# Shaping a minibinder against a Strongylidae DZF domain-containing protein

The target is a DZF domain-containing protein from Strongylidae, and the sequence used here may be just one domain of it.

Target sequence: MLETQFCLFLPVFRVALSAKEIQPSVLSSLPRFIAGLPSSAISPDDGKRIIEATTRTLNTGQIPMTTILVCLESLGLLAKRVSYDFSDAEVMMVVGATTQALAHPKRIVRQKGAAIRNIW

The starting design is a 70-residue minibinder with three helices: SKEKIEAMKKEIKQIFKKGDKIIKELEKKYGKDDDNVQFLKKFLKDIKNVFEEKERKGEMDEFIKEVMSQ

Modelled complex:
Amino acid sequence: MLETQFCLFLPVFRVALSAKEIQPSVLSSLPRFIAGLPSSAISPDDGKRIIEATTRTLNTGQIPMTTILVCLESLGLLAKRVSYDFSDAEVMMVVGATTQALAHPKRIVRQKGAAIRNIW
Amino acid sequence: SKEKIEAMKKEIKQIFKKGDKIIKELEKKYGKDDDNVQFLKKFLKDIKNVFEEKERKGEMDEFIKEVMSQ
């Protein structure tokens, strides 16, 4: 029943991911929304859009620590939740985008970046 | 085209309207204080605010073109 609730919102979720620049309030909702979906509900196209949105944000300079953490968390949850294999290009996008997190001044960001790199 | 932009605007408004109906049904079924109901309600509100802000700034048609290209 919980999984059905979030699936009903997939059209809204897809609208949210359609913008090139995604607002921080929307980004902050991604981890919980991804975690709430059944693994079969996340299509390869949805996964691609999540990867593009999060990596684009991570590659933007001088973003808040909280934004970095939600993007990294979203990528980790995506990898755990999907039932398909990511393309080599998608993996390279994630690996490239996490590089800055590994050198971040804050330990929590570095630790999260390393955790995501190990998953991917 | 202008016609495709207007059609996309209409489709997005229908998605938001269906989201509103779903929220009301979930509130009735699980209660207004349910954590997932409140999360989805906030999620819908935040996305609507993105579109409302673009409309207020006169940027809606350009934003819809961007949405369509994704």

The site is mostly helical. Its hydrophobic surface includes the target's Phe6, Leu8, Phe9, Val12, Phe13, Val15 and Phe33, alongside polar residues such as Gln5, Ser29 and Arg32 and a loop carrying Ala19 and Lys20.

All structures and binding outcomes here are computer predictions rather than measurements. Each trial makes one or more swaps in the best binder so far, called the template, and is compared with it.

## Lys54Tyr

What happens when Lys54, in the binder's second helix, becomes tyrosine?

Computed binding goes down. The lysine has no lasting contact with the target, and the tyrosine only grazes the target's Glu21. Meanwhile the binder's Ile15, Phe16 and Phe51 all lose touch with the target's Val15. The ring may disturb nearby packing while adding little of its own. The starting design remains the template.

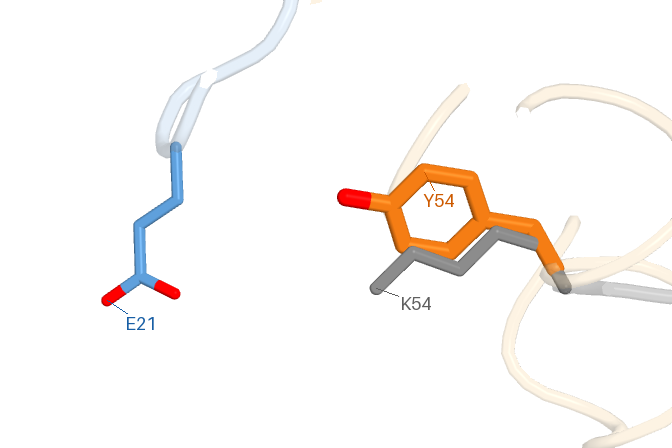
Lys54Tyr beside the target's Glu21, with the old side chain gray, the new one orange and target residues blue, as in all the close-ups. Throughout, dashed lines are the polar contacts of just the one model drawn; the discussion ignores those that don't recur across predictions.

## Ile12Val

How does the binder respond to Ile12Val in its first helix?

Predicted binding stays about the same. The isoleucine only brushes the target's Val15, and valine, one carbon shorter, makes no consistent contact. The binder's Ile15 and Phe16 also leave that target valine, while its Tyr30 moves from the target's Gln5 to Leu2. Position 12 seems to contribute little in this setting, and the swap is not kept.

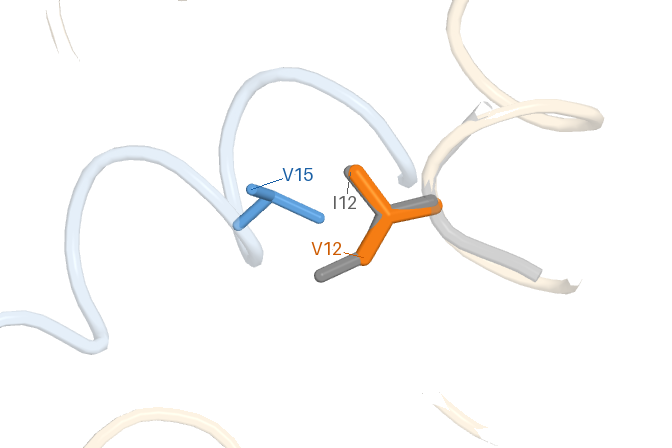
Ile12Val shown with the target's Val15.

## Ile15His, Ile23Val and Glu66Gln

What comes of pairing Ile15His and Ile23Val in the first helix with Glu66Gln in the third?

The combination is predicted to boost binding. His15 rests against the target's Pro11, giving up the isoleucine's contacts with the target's Val12 and Val15. Val23 still meets the target's Phe9, and Gln66 keeps the glutamate's hydrogen bond to the backbone of the target's Lys20, now without a negative charge.

Elsewhere, the binder's Phe16 shifts from the target's Val15 to its Val12, and the binder's Phe63 gains contact with Val15. This repacking may help, but no single swap can be credited. All three enter the template.

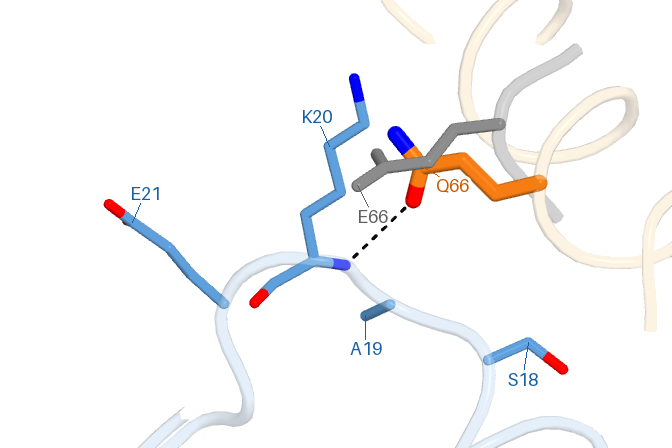
Glu66Gln next to the target's Ser18, Ala19, Lys20 and Glu21.

## Phe63Ile

What does Phe63Ile do in the binder's third helix?

Computed binding goes down sharply. Phenylalanine spans the target's Val15 and Ala19, whereas isoleucine reaches only Ala19. The binder's Val23 also loses the target's Phe9, and its Leu40 loses the target's Phe33, although some other contacts form. Both side chains are hydrophobic, so the ring's reach and shape probably matter here. Phe63 stays.

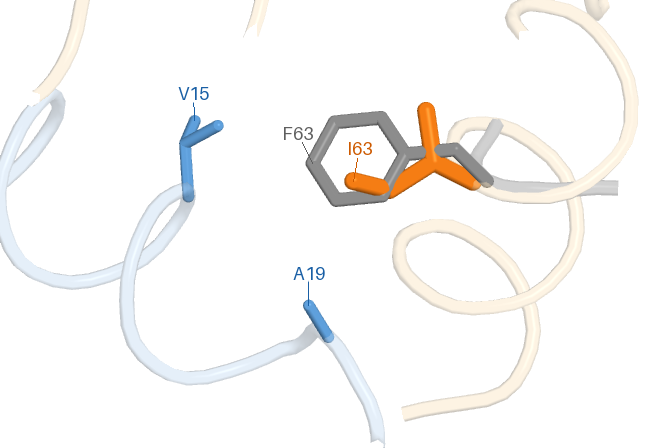
Phe63Ile with the target's Val15 and Ala19.

## Asn36Ala, Phe39Tyr and Leu40Arg

How does the design fare with Asn36Ala, Phe39Tyr and Leu40Arg in the second helix?

The set is computed to be unfavorable, and the binder adopts a different pose. Ala36 cannot make the asparagine's hydrogen bond to the target's Arg32. Tyr39 bonds to the backbone of Arg32 but leaves the target's Ser29 and Phe33. Leu40 nestles among the target's Phe6, Phe9 and Phe33, while Arg40 touches only the target's Leu2.

Burying a charge in that oily cluster would be costly, which could explain the move, though the swaps are not tested separately. None is retained.

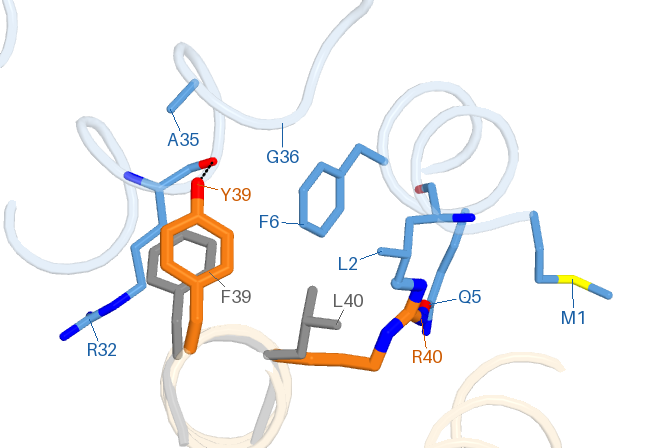
Phe39Tyr and Leu40Arg near the target's Leu2, Phe6, Arg32 and Ala35, with the old binder laid onto the new pose.

## Ile12Val and Ile47Val

What is the effect of Ile12Val together with Ile47Val in the second helix?

Computed binding goes up. Position 12 touches the target's Val15 with either side chain. Val47 keeps the isoleucine's contacts with the target's Val12 and Ala16 and adds Val15, while the binder's Phe43 regains a contact with the target's Val12.

A shorter side chain may let the helix settle closer. The earlier neutral result for Ile12Val points toward position 47, but it came from a different template, so the credit remains shared. Both swaps are carried forward.

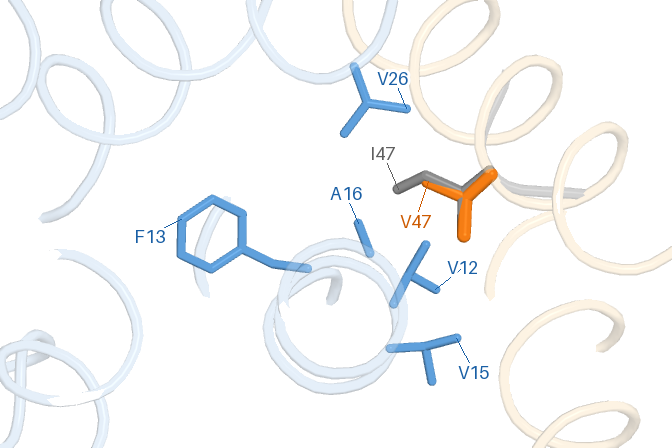
Ile47Val among the target's Val12, Phe13, Val15, Ala16 and Val26.

## Ile22Ser

What follows when Ile22, in the first helix, becomes serine?

This swap is predicted to boost binding. Serine is small and polar, yet it touches the target's Leu8 and Phe9 just as isoleucine does. Farther along the helix, the binder's Leu26 gains the target's Phe9, and its Tyr30 returns to the target's Gln5.

Removing bulk plausibly lets these neighbors lie more snugly, so a hydrophobic patch need not call for a large hydrophobic partner at every position. Ser22 joins the template.

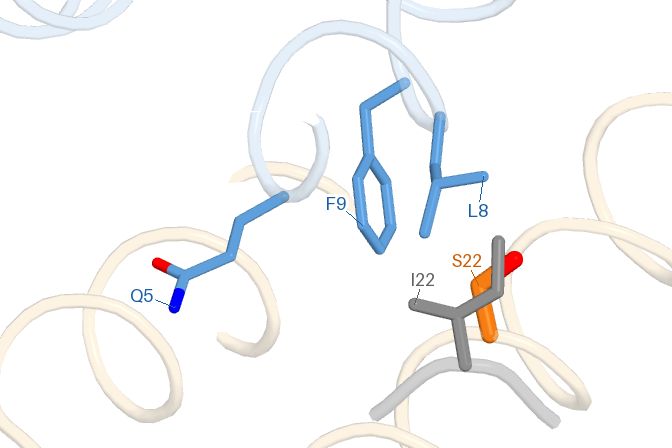
Ile22Ser facing the target's Gln5, Leu8 and Phe9.

## Ser22Asp, Asn36Lys and Phe63Gln

How do Ser22Asp, Asn36Lys and Phe63Gln, one in each helix, work together?

They are predicted to diminish binding. Asp22 puts a charge against the target's nonpolar Leu8 and Phe9. Lys36 lies along the target's Leu2 and Phe6 but lacks the asparagine's hydrogen bonds to the target's Gln5 and Arg32. Gln63 loses the target's Val15 and only skims its Ser18 and Ala19.

The binder's Asp35 trades a backbone hydrogen bond with Arg32 for a salt bridge, evidently without making up the difference. Any of the swaps could be responsible, and the template is unchanged.

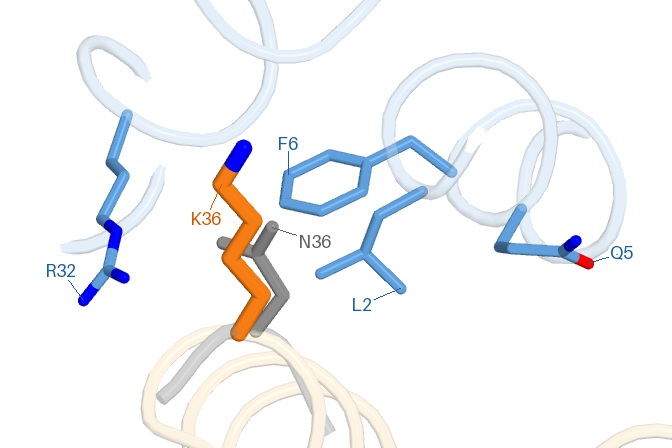
Asn36Lys with the target's Leu2, Gln5, Phe6 and Arg32.

## His15Leu, Phe43Tyr and Phe63Ile

What results from His15Leu, Phe43Tyr and Phe63Ile, again spread across the three helices?

Computed binding goes down. Leu15 extends beyond the target's Pro11 to its Val12 and Val15. Tyr43 keeps the phenylalanine's partners, the target's Val12, Phe13, Ser29 and Phe33, but brings a hydroxyl into mostly nonpolar surroundings. Ile63 loses the target's Val15 and scarcely reaches its Ala19.

Phe63Ile is the likeliest cause, given its earlier result alone. The drop is milder here, perhaps because other binder residues cover Val15, though the template also differs. These swaps are set aside.

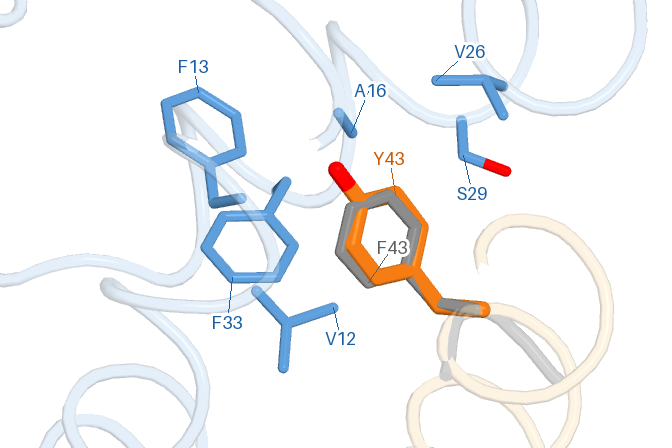
Phe43Tyr surrounded by the target's Val12, Phe13, Ala16, Val26, Ser29 and Phe33.

## Ser22Leu and Asn36Phe

What happens with Ser22Leu in the first helix and Asn36Phe in the second?

The pair is computed to be unfavorable. Leu22 meets the same target residues as serine, Leu8 and Phe9, but the contacts that the binder's Leu26 and Tyr30 gained with Ile22Ser disappear. That fits the idea that bulk here holds the helix away.

Phe36 lies against the target's Leu2, Gln5 and Phe6 but cannot hydrogen bond to Gln5 or Arg32. Either change may contribute, and the template keeps Ser22 and Asn36.

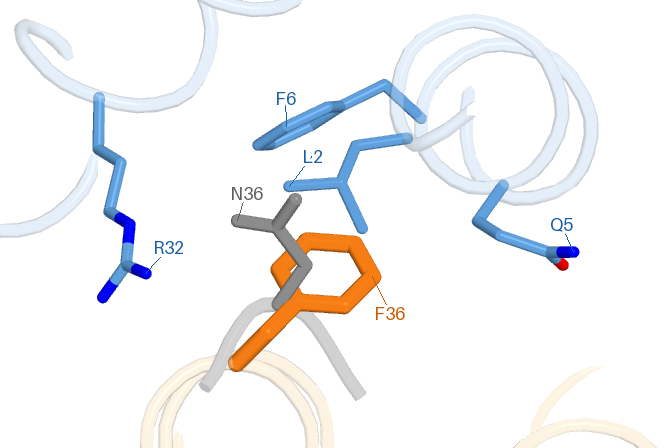
Asn36Phe beside the target's Leu2, Gln5, Phe6 and Arg32.

## Leu40Pro and Phe63Asn

How does the binder take Leu40Pro in the second helix with Phe63Asn in the third?

Predicted binding falls steeply, and no reliable bound arrangement emerges. In the template, Leu40 fits among the target's Gln5, Phe6, Phe9 and Phe33, and Phe63 covers the target's Val15 and Ala19.

Proline tends to disrupt helices, and asparagine offers little hydrophobic surface. Both are plausible causes, but there are no dependable new contacts to check them against. Neither swap is adopted.

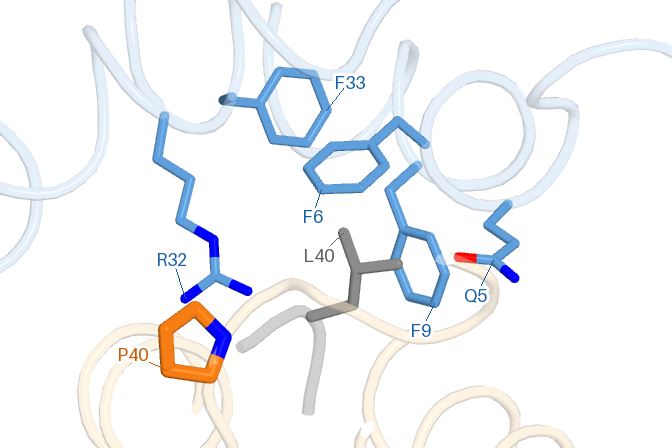
Leu40Pro near the target's Gln5, Phe6, Phe9, Arg32 and Phe33, with the variant laid onto the earlier design's pose.

## Phe39Val and Gln66Leu

What do Phe39Val in the second helix and Gln66Leu in the third bring?

They are predicted to diminish binding greatly. Val39 still touches the target's Phe6 and Arg32 but falls short of its Ser29 and Phe33. Leu66 contacts the target's Ser18 and Lys20, yet its side chain cannot hydrogen bond to the Lys20 backbone as glutamine does.

The binder thus gives up aromatic packing at one end of the site and a polar link at the other, and this trial cannot separate their costs. The template stands.

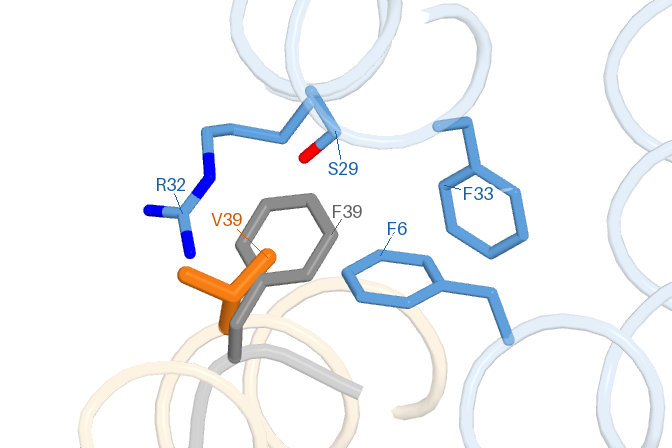
Phe39Val with the target's Phe6, Ser29, Arg32 and Phe33.

## Phe39Met, Phe43Trp and Glu62Leu

What is the result of Phe39Met and Phe43Trp in the second helix, plus Glu62Leu in the third?

The set is computed to be strongly unfavorable, and the binder cannot be placed with confidence. The template's Phe39 and Phe43 sit one turn apart, both against the target's Ser29 and Phe33, while its Glu62 only grazes the target's Lys20.

Flexible methionine may replace a flat ring poorly, and tryptophan may be too large, but without a trustworthy structure these remain guesses. The swaps are discarded.

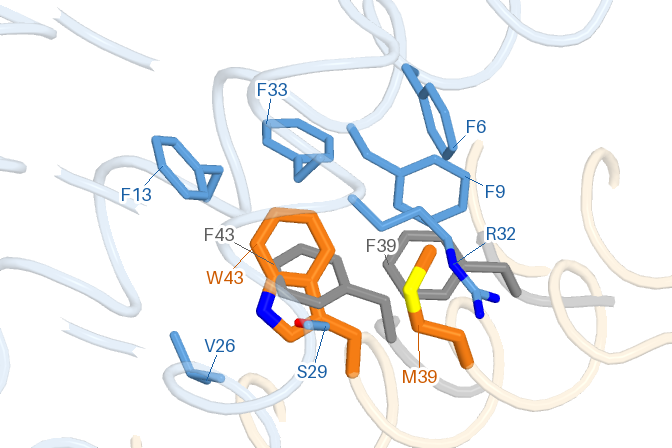
Phe43Trp and Phe39Met with the target's Phe6, Phe9, Phe13, Val26, Ser29, Arg32 and Phe33.

## Phe39Val

What does Phe39Val do on its own?

Computed binding goes down by a wide margin. Again valine keeps the target's Phe6 and Arg32 and loses its Ser29 and Phe33, and the binder's Asp35 loses its backbone hydrogen bond with Arg32.

This swap is therefore enough to cause a large predicted loss without Gln66Leu, whose own effect stays unknown. The ring probably fills a space between the target's Phe6 and Phe33 that valine cannot. Phe39 remains.

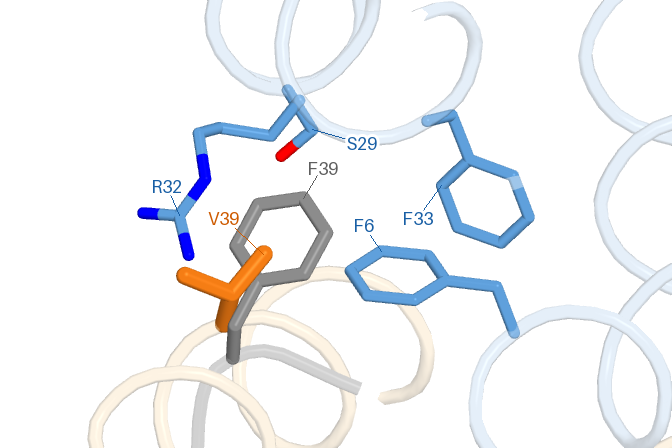
The single swap Phe39Val facing the target's Phe6, Ser29, Arg32 and Phe33.

## Val12Ile and Leu26Ile

How do Val12Ile and Leu26Ile play out in the first helix?

The two are predicted to diminish binding. Position 12 touches the target's Val15 either way. Ile26 keeps the target's Gln5 but exchanges its Phe9 for Leu2. The binder's Ser22 also loses the target's Leu8, and its Tyr30 loses Gln5.

Isoleucine branches closer to the backbone than leucine, which may alter how the helix sits, although Val12Ile could share the blame. Neither is carried forward.

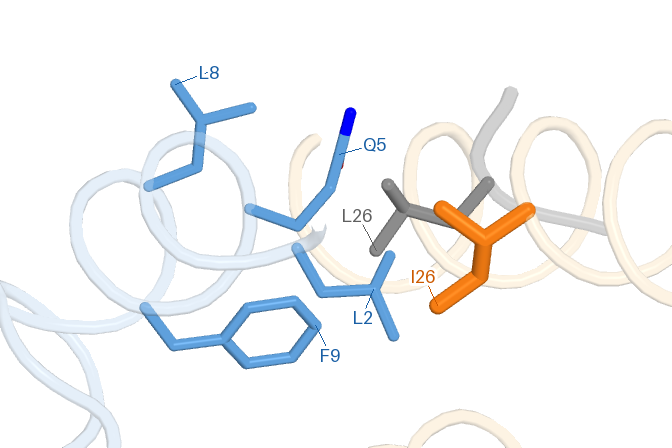
Leu26Ile next to the target's Leu2, Gln5, Leu8 and Phe9.

## Phe43Leu, Asp46Asn and Glu62Asp

What comes of Phe43Leu and Asp46Asn in the second helix, with Glu62Asp in the third?

Computed binding goes down heavily. Leu43 retains the target's Phe13 and Phe33 but loses its Val12 and Ser29. Asn46 makes firmer contact with the target's Ser25 than aspartate does, and Asp62 gives up a faint contact with the target's Lys20.

Since the other two positions are peripheral, losing the central ring is the most likely cause, though it is not isolated. The template is retained.

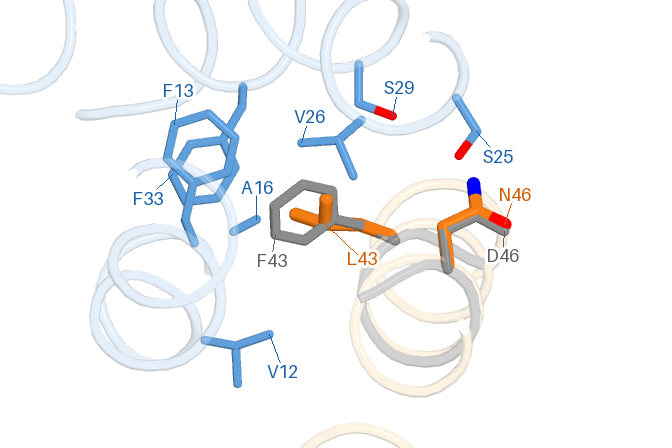
Phe43Leu and Asp46Asn with the target's Val12, Phe13, Ala16, Ser25, Val26, Ser29 and Phe33.

## What this target wants from a binder

The best design is the template reached with Ile22Ser, which also carries Ile12Val, Ile15His, Ile23Val, Ile47Val and Glu66Gln. Its predicted binding is far better than that of the starting design, and its interface is modelled with confidence.

Final sequence: SKEKIEAMKKEVKQHFKKGDKSVKELEKKYGKDDDNVQFLKKFLKDVKNVFEEKERKGEMDEFIKQVMSQ

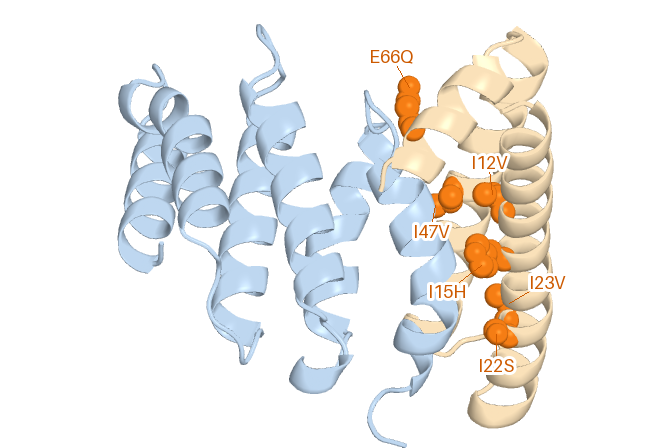
The whole final complex, with the target pale blue, the binder pale orange and the side chains that differ from the start as orange spheres.

The predictions favor a hydrophobic core on the binder's second helix, with Phe39, Leu40 and Phe43 set against the target's Phe6, Phe9, Phe13 and Phe33. On the third helix, they favor Phe63 over the target's Val15 and Ala19. The evidence is most direct for Phe39 and Phe63, where single swaps to smaller side chains cause large computed losses.

Around that core, the predictions favor modest size: serine at binder position 22 and, as parts of successful combinations, valine at 12, 23 and 47 and histidine at 15. Leu26 covers the target's Phe9. At the ends of the site, the favored design uses neutral amides, with Asn36 hydrogen bonding to the target's Gln5 and Arg32, and Gln66 to the backbone of its Lys20.

The predictions argue against shrinking the key rings, adding bulk at binder position 22 or placing tyrosine at 54. On the weaker evidence of combined swaps, they also discourage replacing Phe43 or Asn36, and putting a charge or a proline at position 40.